# Minibinder substitutions against a SsuA/THI5-like protein

The target is a SsuA/THI5-like domain-containing protein from Pseudomonadota.

Target sequence: MFKRILSYAGVSGLALALMGGAMAATKVKIGYSASTAFANAYVAADQGIFAKHGLDVEMVLVPNSSTTPAALIADSLQVGPPTAPVTLQAMENGLDLVILAGGGVTDRTASEVGVLAREGSGIKTAKDFEGKKVGTPGLNAFLHVMFREWMTRNGADWKKTTFVESPFAQLGDVMKAGQVDAVVTGDPFKTRALEAKQGYLVANYVSDMGDGIATGWYVASRKWATQNKEAAKGFQDAIREATELAKKDPAILRKAIGAYIKLPEGVLAQVQLPALQAAVTPEQINDWSKICVSQGLTKKPTDPARVLWK

Starting binder: SEEEQVEKLKKLKQELEELYGKSIDTEDPEEKKSLYLKIQAIELKIDNIYLEYYKKNGLEYVSI

A model of the two together, with the target as the first chain:
């Protein structure tokens, strides 16, 4: 009896100590949009990599990544996917955010992002968008800001274009119906719209910008990251591991995309796989900051040392 | 109803444009933050209207 009590008390004491240490698994709600730019997080979730790094993750689909800064500050999401322009603008507006890790980056050989035009619009060049209506999944978000930058670099004035917000899944329909003359979109929605014959490709306008521009990244509040330093590091390590796995095995990457983005039959096989970069660099912040300042989205350069989490 | 959702969406988009107009020239840090949070709240309402449309029309969003 005394040995059984000691063994039970020893097991209970050891279980409490292990539960104390094992309670380091942190619950994390990770917001994502239906975009391949977050596919390294899809790999991390699908392959059990977040759990390996001490995270109890809930992957939360949001309709638009542009609306997540307030959710991060309110702690209704711990990690979110605001695009680079949205992130920098939110920070300048007084939201205390940090960037934990990277997702998709531009690749000059890729075609995952483009501008499609309505049949009969006559649109062929950047100049032809002047006086037109263009649909975007997020005003002042990645696709919109990069389209304005592309227009500028090609001698066109984006201030003469009317931009209309419409969700990713509706862009093709809105264009085919003639409510806009063109849409900016990315895979899998770009491929879906082209295959449904809802318009024609004018340009893969983002690939013209070169390699390594952040198309997605993972943001947290500074408060959460500071109060949860081990979880923030665990998140960074999980994304790094998932990114390396995705680079080694494109089939794992494609499977993970299909697990988190619901696609019509046959579309997953045709998705352009994203280039991925687990670390966000000071150069990427500087590049985005210059674009945002030039377009009046921010008034001051963003300091990389202030916004990159270490 | 669908007609009510369309009218609600129109009003929200109008309010959003007004708030963006105010936010462009605001220099006071507390007012900038307040306007930005109001903009975010309206954008979230618009997103939820679109999300309801997706669900009603058999489009799925995947969450773990």
């Amino acid at each position: 009896m005394f040995k059984r009590i000691l063994s039970y008390a020893g097991v209970s004491g050891l279980a409490l100590a292990l539960m104390g240490g094992a309670m380091a698994a942190t619950k994390v709600k990770i917001g994502y949009s239906a975009s391949t730019a977050f596919a390294n997080a899809y790999v991390a979730a699908d392959q059990g990599i977040f759990a390996k790094h001490g995270l109890d993750v809930e992957m939360v689909l949001v309709p638009n990544s542009s609306t997540t800064p307030a959710a991060l500050i309110a702690d209704s999401l711990q990690v979110g996917p605001p695009t680079a322009p949205v992130t920098l603008q939110a920070m300048e507006n007084g939201l205390d955010l940090v960037i934990l890790a990277g997702g998709g980056v531009t690749d000059r050989t890729a075609s995952e992002v483009g501008v499609l035009a309505r049949e009969g619009s006559g649109i062929k060049t950047a100049k032809d968008f002047e006086g037109k209506k263009v649909g975007t999944p997020g005003l002042n978000a990645f696709l919109h800001v990069m389209f304005r930058e592309w227009m500028t670099r090609n001698g066109a004035d984006w201030k003469k274009t009317t931009f209309v917000e419409s969700p990713f899944a509706q862009l093709g329909d809105v264009m085919k119906a003639g409510q806009v003359d063109a849409v900016v979109t990315g895979d899998p929605f770009k491929t879906r719209a082209l295959e449904a014959k809802q318009g024609y490709l004018v340009a893969n306008y983002v690939s013209d910008m070169g390699d390594g521009i952040a198309t997605g990244w993972y943001v947290a509040s500074r408060k959460w990251a500071t109060q949860n330093k081990e979880a923030a590091k665990g998140f960074q390590d999980a994304i790094r591991e998932a990114t390396e796995l995705a680079k080694k095995d494109p089939a794992i990457l494609r499977k993970a995309i299909g697990a988190y983005i619901k696609l019509p039959e046959g579309v997953l096989a045709q998705v352009q796989l994203p280039a991925l970069q687990a670390a966000v660099t000071p150069e990427q912040i500087n590049d985005w900051s210059k674009i945002c300042v030039s377009q009046g989205l921010t008034k001051k350069p963003t300091d990389p040392a202030r916004v990159l989490w270490k | 109803s669908e007609e009510e959702q369309v009218e609600k969406l129109k009003k929200l988009k109008q309010e959003l444009e007004e708030l963006y107009g105010k936010s462009i020239d605001t220099e006071d840090p507390e007012e900038k933050k307040s306007l930005y949070l109001k903009i975010q709240a309206i954008e979230l309402k618009i997103d939820n209207i679109y999300l309801e449309y997706y669900k009603k029309n058999g489009l799925e969003y995947v969450s773990i």

All structures and binding effects described here are computed predictions, not measurements.

## Variant 1

The template, meaning the best design so far, is initially the starting binder. On its second helix, Y36 rests against target A90, N93 and L95, E43 grazes target S66 and T67, and L51 meets target P63. Is Y36I/E43H/L51V expected to enhance or reduce affinity?

Result: It is expected to reduce it, so the template stays. No reliable binding pose emerges. Smaller side chains at 36 and 51 may leave hydrophobic surface uncovered, though the three effects cannot be separated.

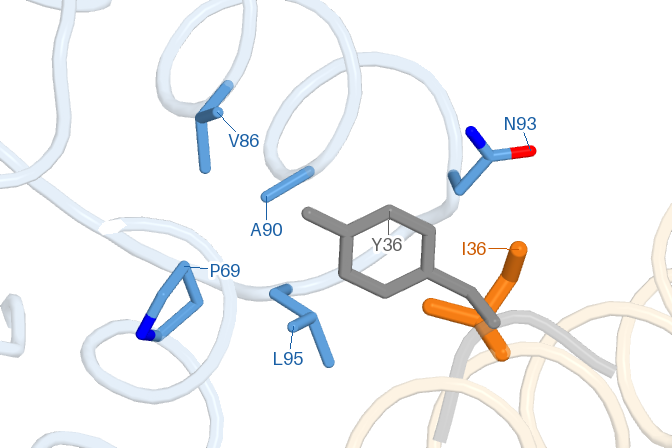
Binder Y36I is shown with the old side chain in gray, the new one in orange, and target residues including A90, N93 and L95 in blue. Only one of the repeated predictions is pictured each time, with dashes for its possible hydrogen bonds; the text follows the consensus of the predictions, so the two can differ.

## Variant 2

Binder Y36 covers the target's A90, N93 and L95 patch. Further along the helix, D47 lies against target P63 and N64 and hydrogen-bonds to T67. Is predicted binding enhanced by Y36M/D47G?

Result: No, it is diminished. The new contacts are uncertain, but glycine cannot supply a side-chain hydrogen bond and tends to destabilize helices, which may compound the loss of the aromatic ring.

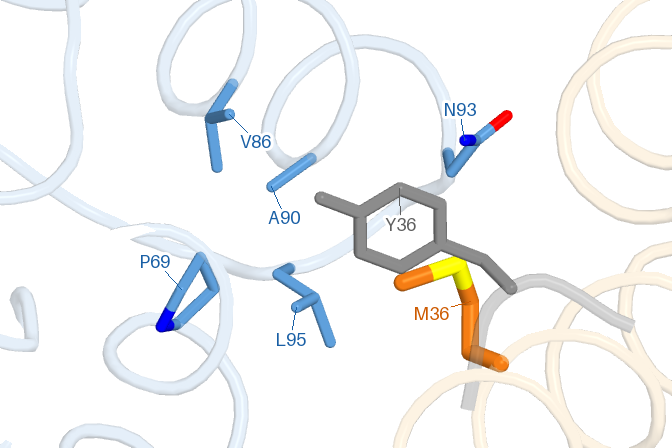
Binder Y36M is shown with target A90, N93 and L95.

## Variant 3

Binder K13, on the first helix, brushes target E165. On the second, K33 skims target N93, G94 and L95, and L51 contacts target P63. If K13E/K33R/L51D were built, would it be expected to bind better than the template?

Result: Probably not; it is predicted to fall short. Its placement is unresolved. One possible cost is putting a charged aspartate where leucine meets a nonpolar proline ring.

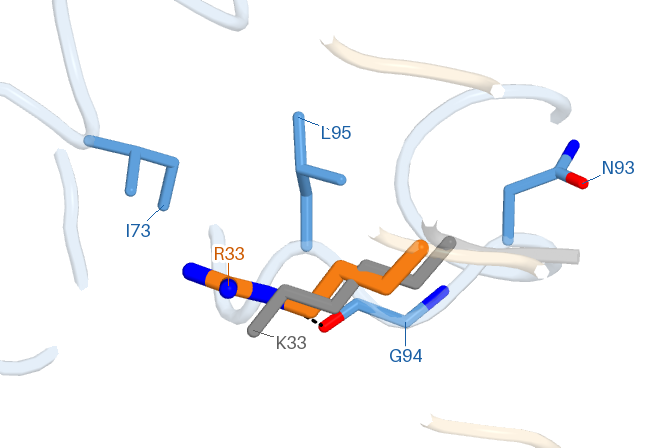
Binder K33R is shown with target N93, G94 and L95.

## Variant 4

Binder K32, on the second helix, lightly contacts target E92 and N93. I64 ends the binder's tail and has no consistent partner. Is K32I/I64M likely to strengthen binding?

Result: No, it is predicted to weaken it. No dependable pose is found, and the sparse original contacts do not explain the loss.

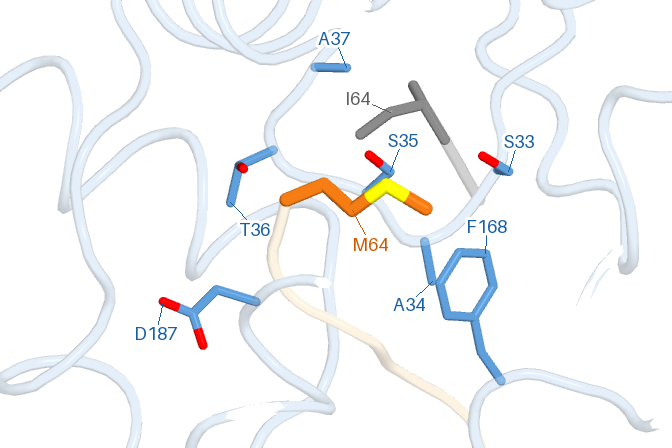
Binder I64M is overlaid on the earlier design's pose, with target A34, F168 and D187.

## Variant 5

Binder K32 sits at the fringe of target E92 and N93, while tail residues V62 and S63 make no lasting contact. Does K32N/V62I/S63E compromise predicted binding relative to the template?

Result: Yes, it compromises it. The complex cannot be modelled with confidence, and the cause is unclear.

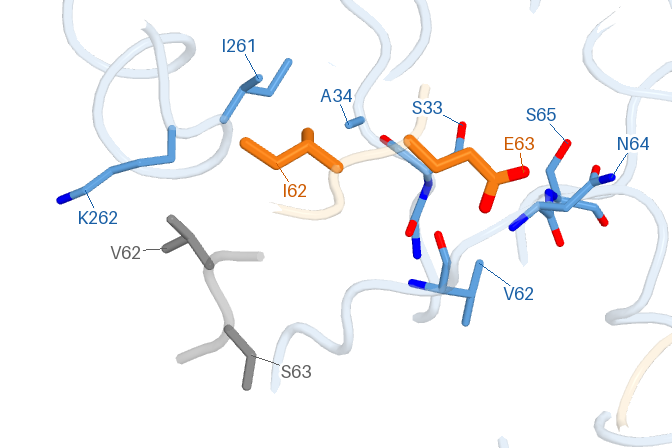
Binder V62I/S63E is overlaid on the earlier design's pose, with target A34, N64, S65 and K262.

## Variant 6

On the binder's second helix, L37 nestles against target A70 and L95. Binder Y54 contacts target P167 and A169, hydrogen-bonding to the latter's backbone. What does L37I/Y54L do to predicted affinity?

Result: It lowers it. With no trustworthy pose, the reason is conjecture: branched isoleucine may fit less well at 37, or leucine may poorly replace a flat ring against proline.

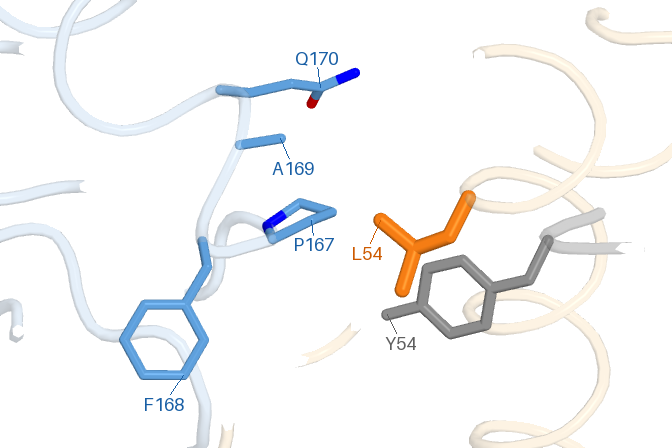
Binder Y54L is shown with target P167, A169 and Q170.

## Variant 7

Binder E43 grazes target S66 and T67, binder D47 hydrogen-bonds to that threonine, and binder L51 meets target P63. Is E43K/D47K/L51F expected to be affinity-enhancing or affinity-reducing?

Result: It is expected to be reducing. The binder has no well-defined placement. Two charge reversals on one helix face may disturb the polar contacts around target T67, although the bulkier phenylalanine could also contribute.

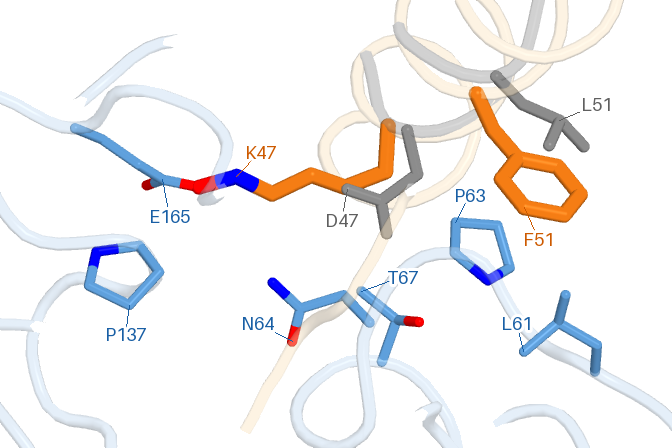
Binder D47K/L51F is shown with target P63, N64 and T67.

## Variant 8

Binder Y36 lies on target A90, N93 and L95, and E60 in the tail just reaches target K262. Does Y36E/E60D enhance modelled binding?

Result: No, it diminishes it. The new contacts cannot be assigned, but a charged glutamate is plausibly a poor cover for alanine and leucine.

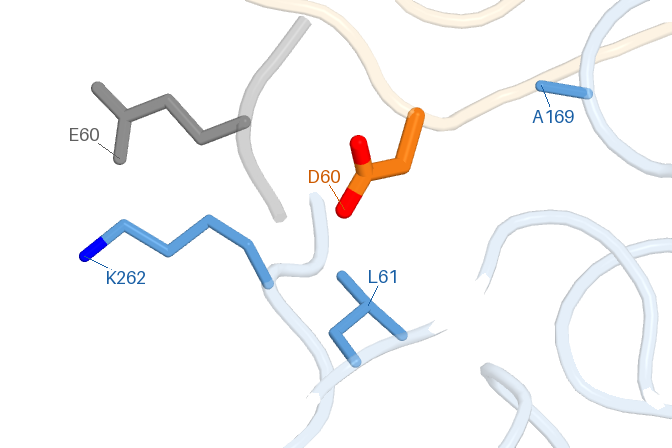
Binder E60D is overlaid on the earlier design's pose, with target L61, A169 and K262.

## Variant 9

Binder Y36 and L51 contact separate sites, around target L95 and P63 respectively. Assuming Y36N/L51F were built, would it beat the template at binding?

Result: Probably not; it is predicted to fall short, with an uncertain pose. Every replacement of Y36 so far accompanies a loss, suggesting that its broad ring matters, though none is tested alone.

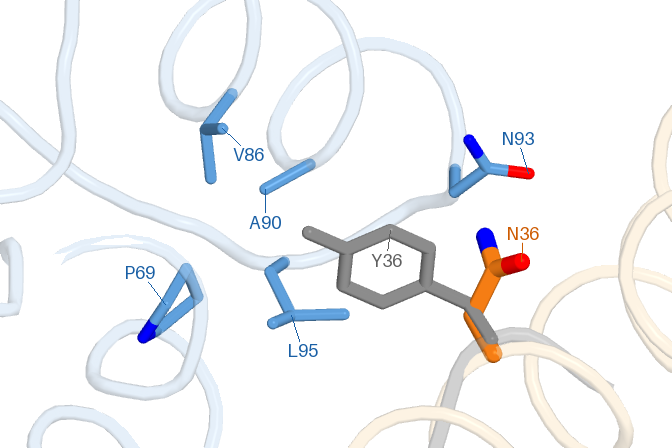
Binder Y36N is overlaid on the earlier design's pose, with target A90, N93 and L95.

## Variant 10

Binder L37 contacts target A70 and L95, binder E43 skims target S66 and T67, and binder Y54 meets target P167 and A169. Is L37A/E43K/Y54F likely to strengthen binding?

Result: No, it is expected to weaken it, and the starting binder remains the template. No convincing pose emerges. Alanine may leave a gap at 37, but the blame cannot be pinned on one substitution.

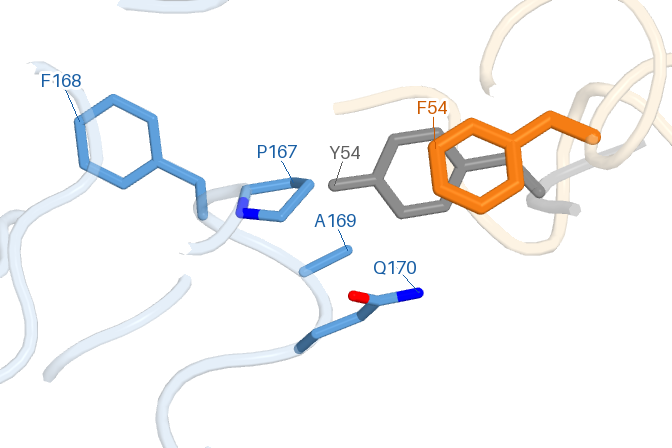
Binder Y54F is shown with target P167, A169 and Q170.

## Variant 11

S63 and I64, at the tip of the binder's tail, have no stable target contacts. Does S63M/I64D compromise predicted binding relative to the template?

Result: No, it is a large predicted improvement and becomes the template. Binder M63 forms a backbone-to-backbone hydrogen bond with target P63 and lies against N64, E165 and P167. Binder D64 settles among target P137, A141, L143 and F168. Its backbone hydrogen-bonds to target S66 and P137, and its side chain to the backbone of target F142 and L143.

The pose shifts too. Binder K33, Y54 and Y61 gain packing against target G94, Q170 and P63 respectively, while binder D47 loses its contact with target P63 and binder Y50 with target P167.

Backbone NH groups at the start of a helix suit a carboxylate, so aspartate may anchor the tail while methionine adds nonpolar contact. Neither is tested separately.

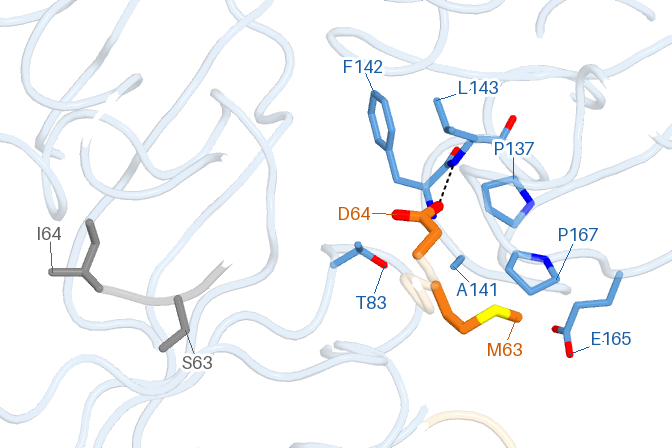
Binder S63M/I64D is shown with target P137, F142, L143 and P167, with the old binder overlaid on the new pose.

## Variant 12

Three binder residues make only glancing contacts: helical K32 with target E92 and N93, helical L44 with target T67, and loop residue L59 with target Q170. What does K32I/L44I/L59M do to predicted affinity?

Result: Nothing meaningful; it holds about steady, and the template is kept. Binder I32 and I44 now sit against target N93 and T67 respectively, while binder M59 still only brushes target Q170. Extra nonpolar contact with these polar residues apparently adds little.

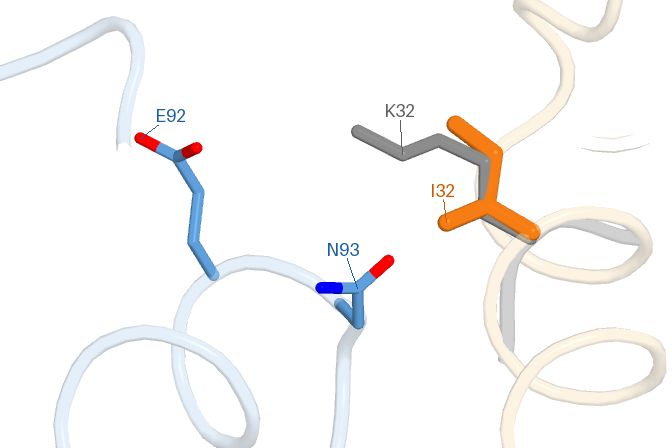
Binder K32I is shown with target E92 and N93.

## Variant 13

In the template's second helix, E43 grazes target T67, D47 hydrogen-bonds to target N64 and T67, and Y54 rests on target P167 and Q170. Is E43P/D47E/Y54F expected to enhance or reduce affinity?

Result: It is expected to reduce it greatly, and the template stays. No reliable pose is found. Proline probably distorts the middle of the helix, and the longer glutamate may misalign the hydrogen bonds at 47.

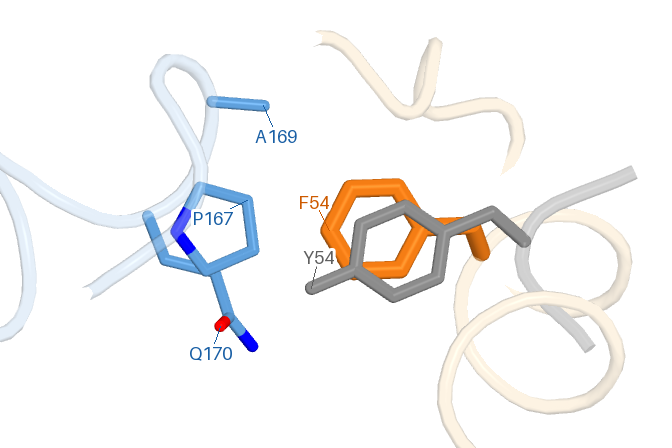
Binder Y54F is shown with target P167, A169 and Q170.

## Variant 14

Binder Y20, on the first helix, has no regular target contact, and Y54 rests on target P167 and Q170. In the binder's tail, V62 contacts target F168 and F189 and shares a backbone hydrogen bond with F168. Is predicted binding enhanced by Y20Q/Y54F/V62F?

Result: Yes, it is enhanced, and all three substitutions are carried forward. Binder F62 keeps valine's contacts and also reaches target A34, L61 and P63, while binder D64 gains packing against target F142. Binder F54 keeps the same partners, and Q20 remains without a steady one. Fuller occupation of a hydrophobic pocket by F62 is the likeliest explanation, although no variant isolates it.

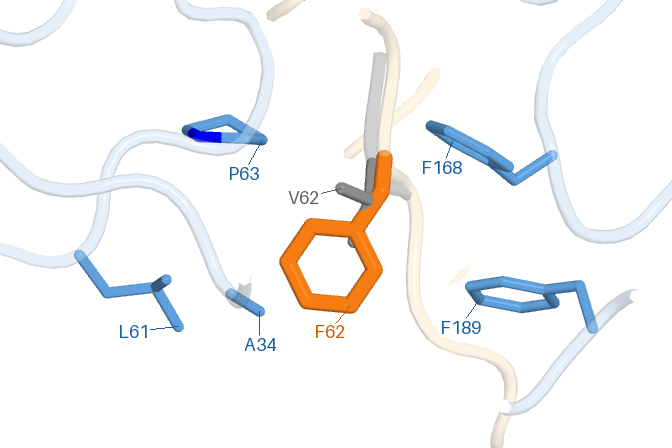
Binder V62F is shown with target A34, L61, P63, F168 and F189.

## The best design

Variant 14 is the best overall. It differs from the starting binder by Y20Q/Y54F/V62F/S63M/I64D and is predicted to bind far better, through a confidently modelled interface.

Final binder: SEEEQVEKLKKLKQELEELQGKSIDTEDPEEKKSLYLKIQAIELKIDNIYLEYFKKNGLEYFMD

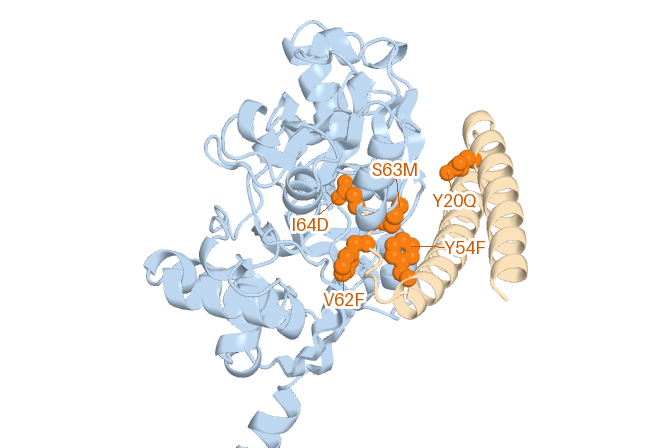
The final complex shows the target in pale blue and the binder in pale orange, with side chains that differ from the start as orange spheres.

## What the predictions favor

The predictions favor a contact helix followed by an anchored tail, and both gains involve that tail. The preferred combination has an aromatic ring at binder position 62 among target A34, L61, P63 and F189, a flexible nonpolar methionine at 63 beside target P167, and aspartate at 64 to accept hydrogen bonds from the backbone of target F142 and L143.

Along the binder's helix, the favored design keeps aromatic Y36 and aliphatic L37 around target L95, Q40 bonded to the backbone of target S66 and A70, and a short acidic D47 bonded to target N64 and T67. Binder L51 covers target P63, and a ring at 54 covers target P167, apparently without needing a hydroxyl in this pose. Binder loop residue E27 adds a salt bridge with target K299. Neither E27 nor Q40 is varied, so their value is inferred from contacts alone.

The predictions argue against proline or glycine within the contact helix, lysines at binder positions 43 and 47, and smaller or charged replacements for its main hydrophobic residues. Because every variant combines substitutions, these cautions describe trends rather than isolated effects.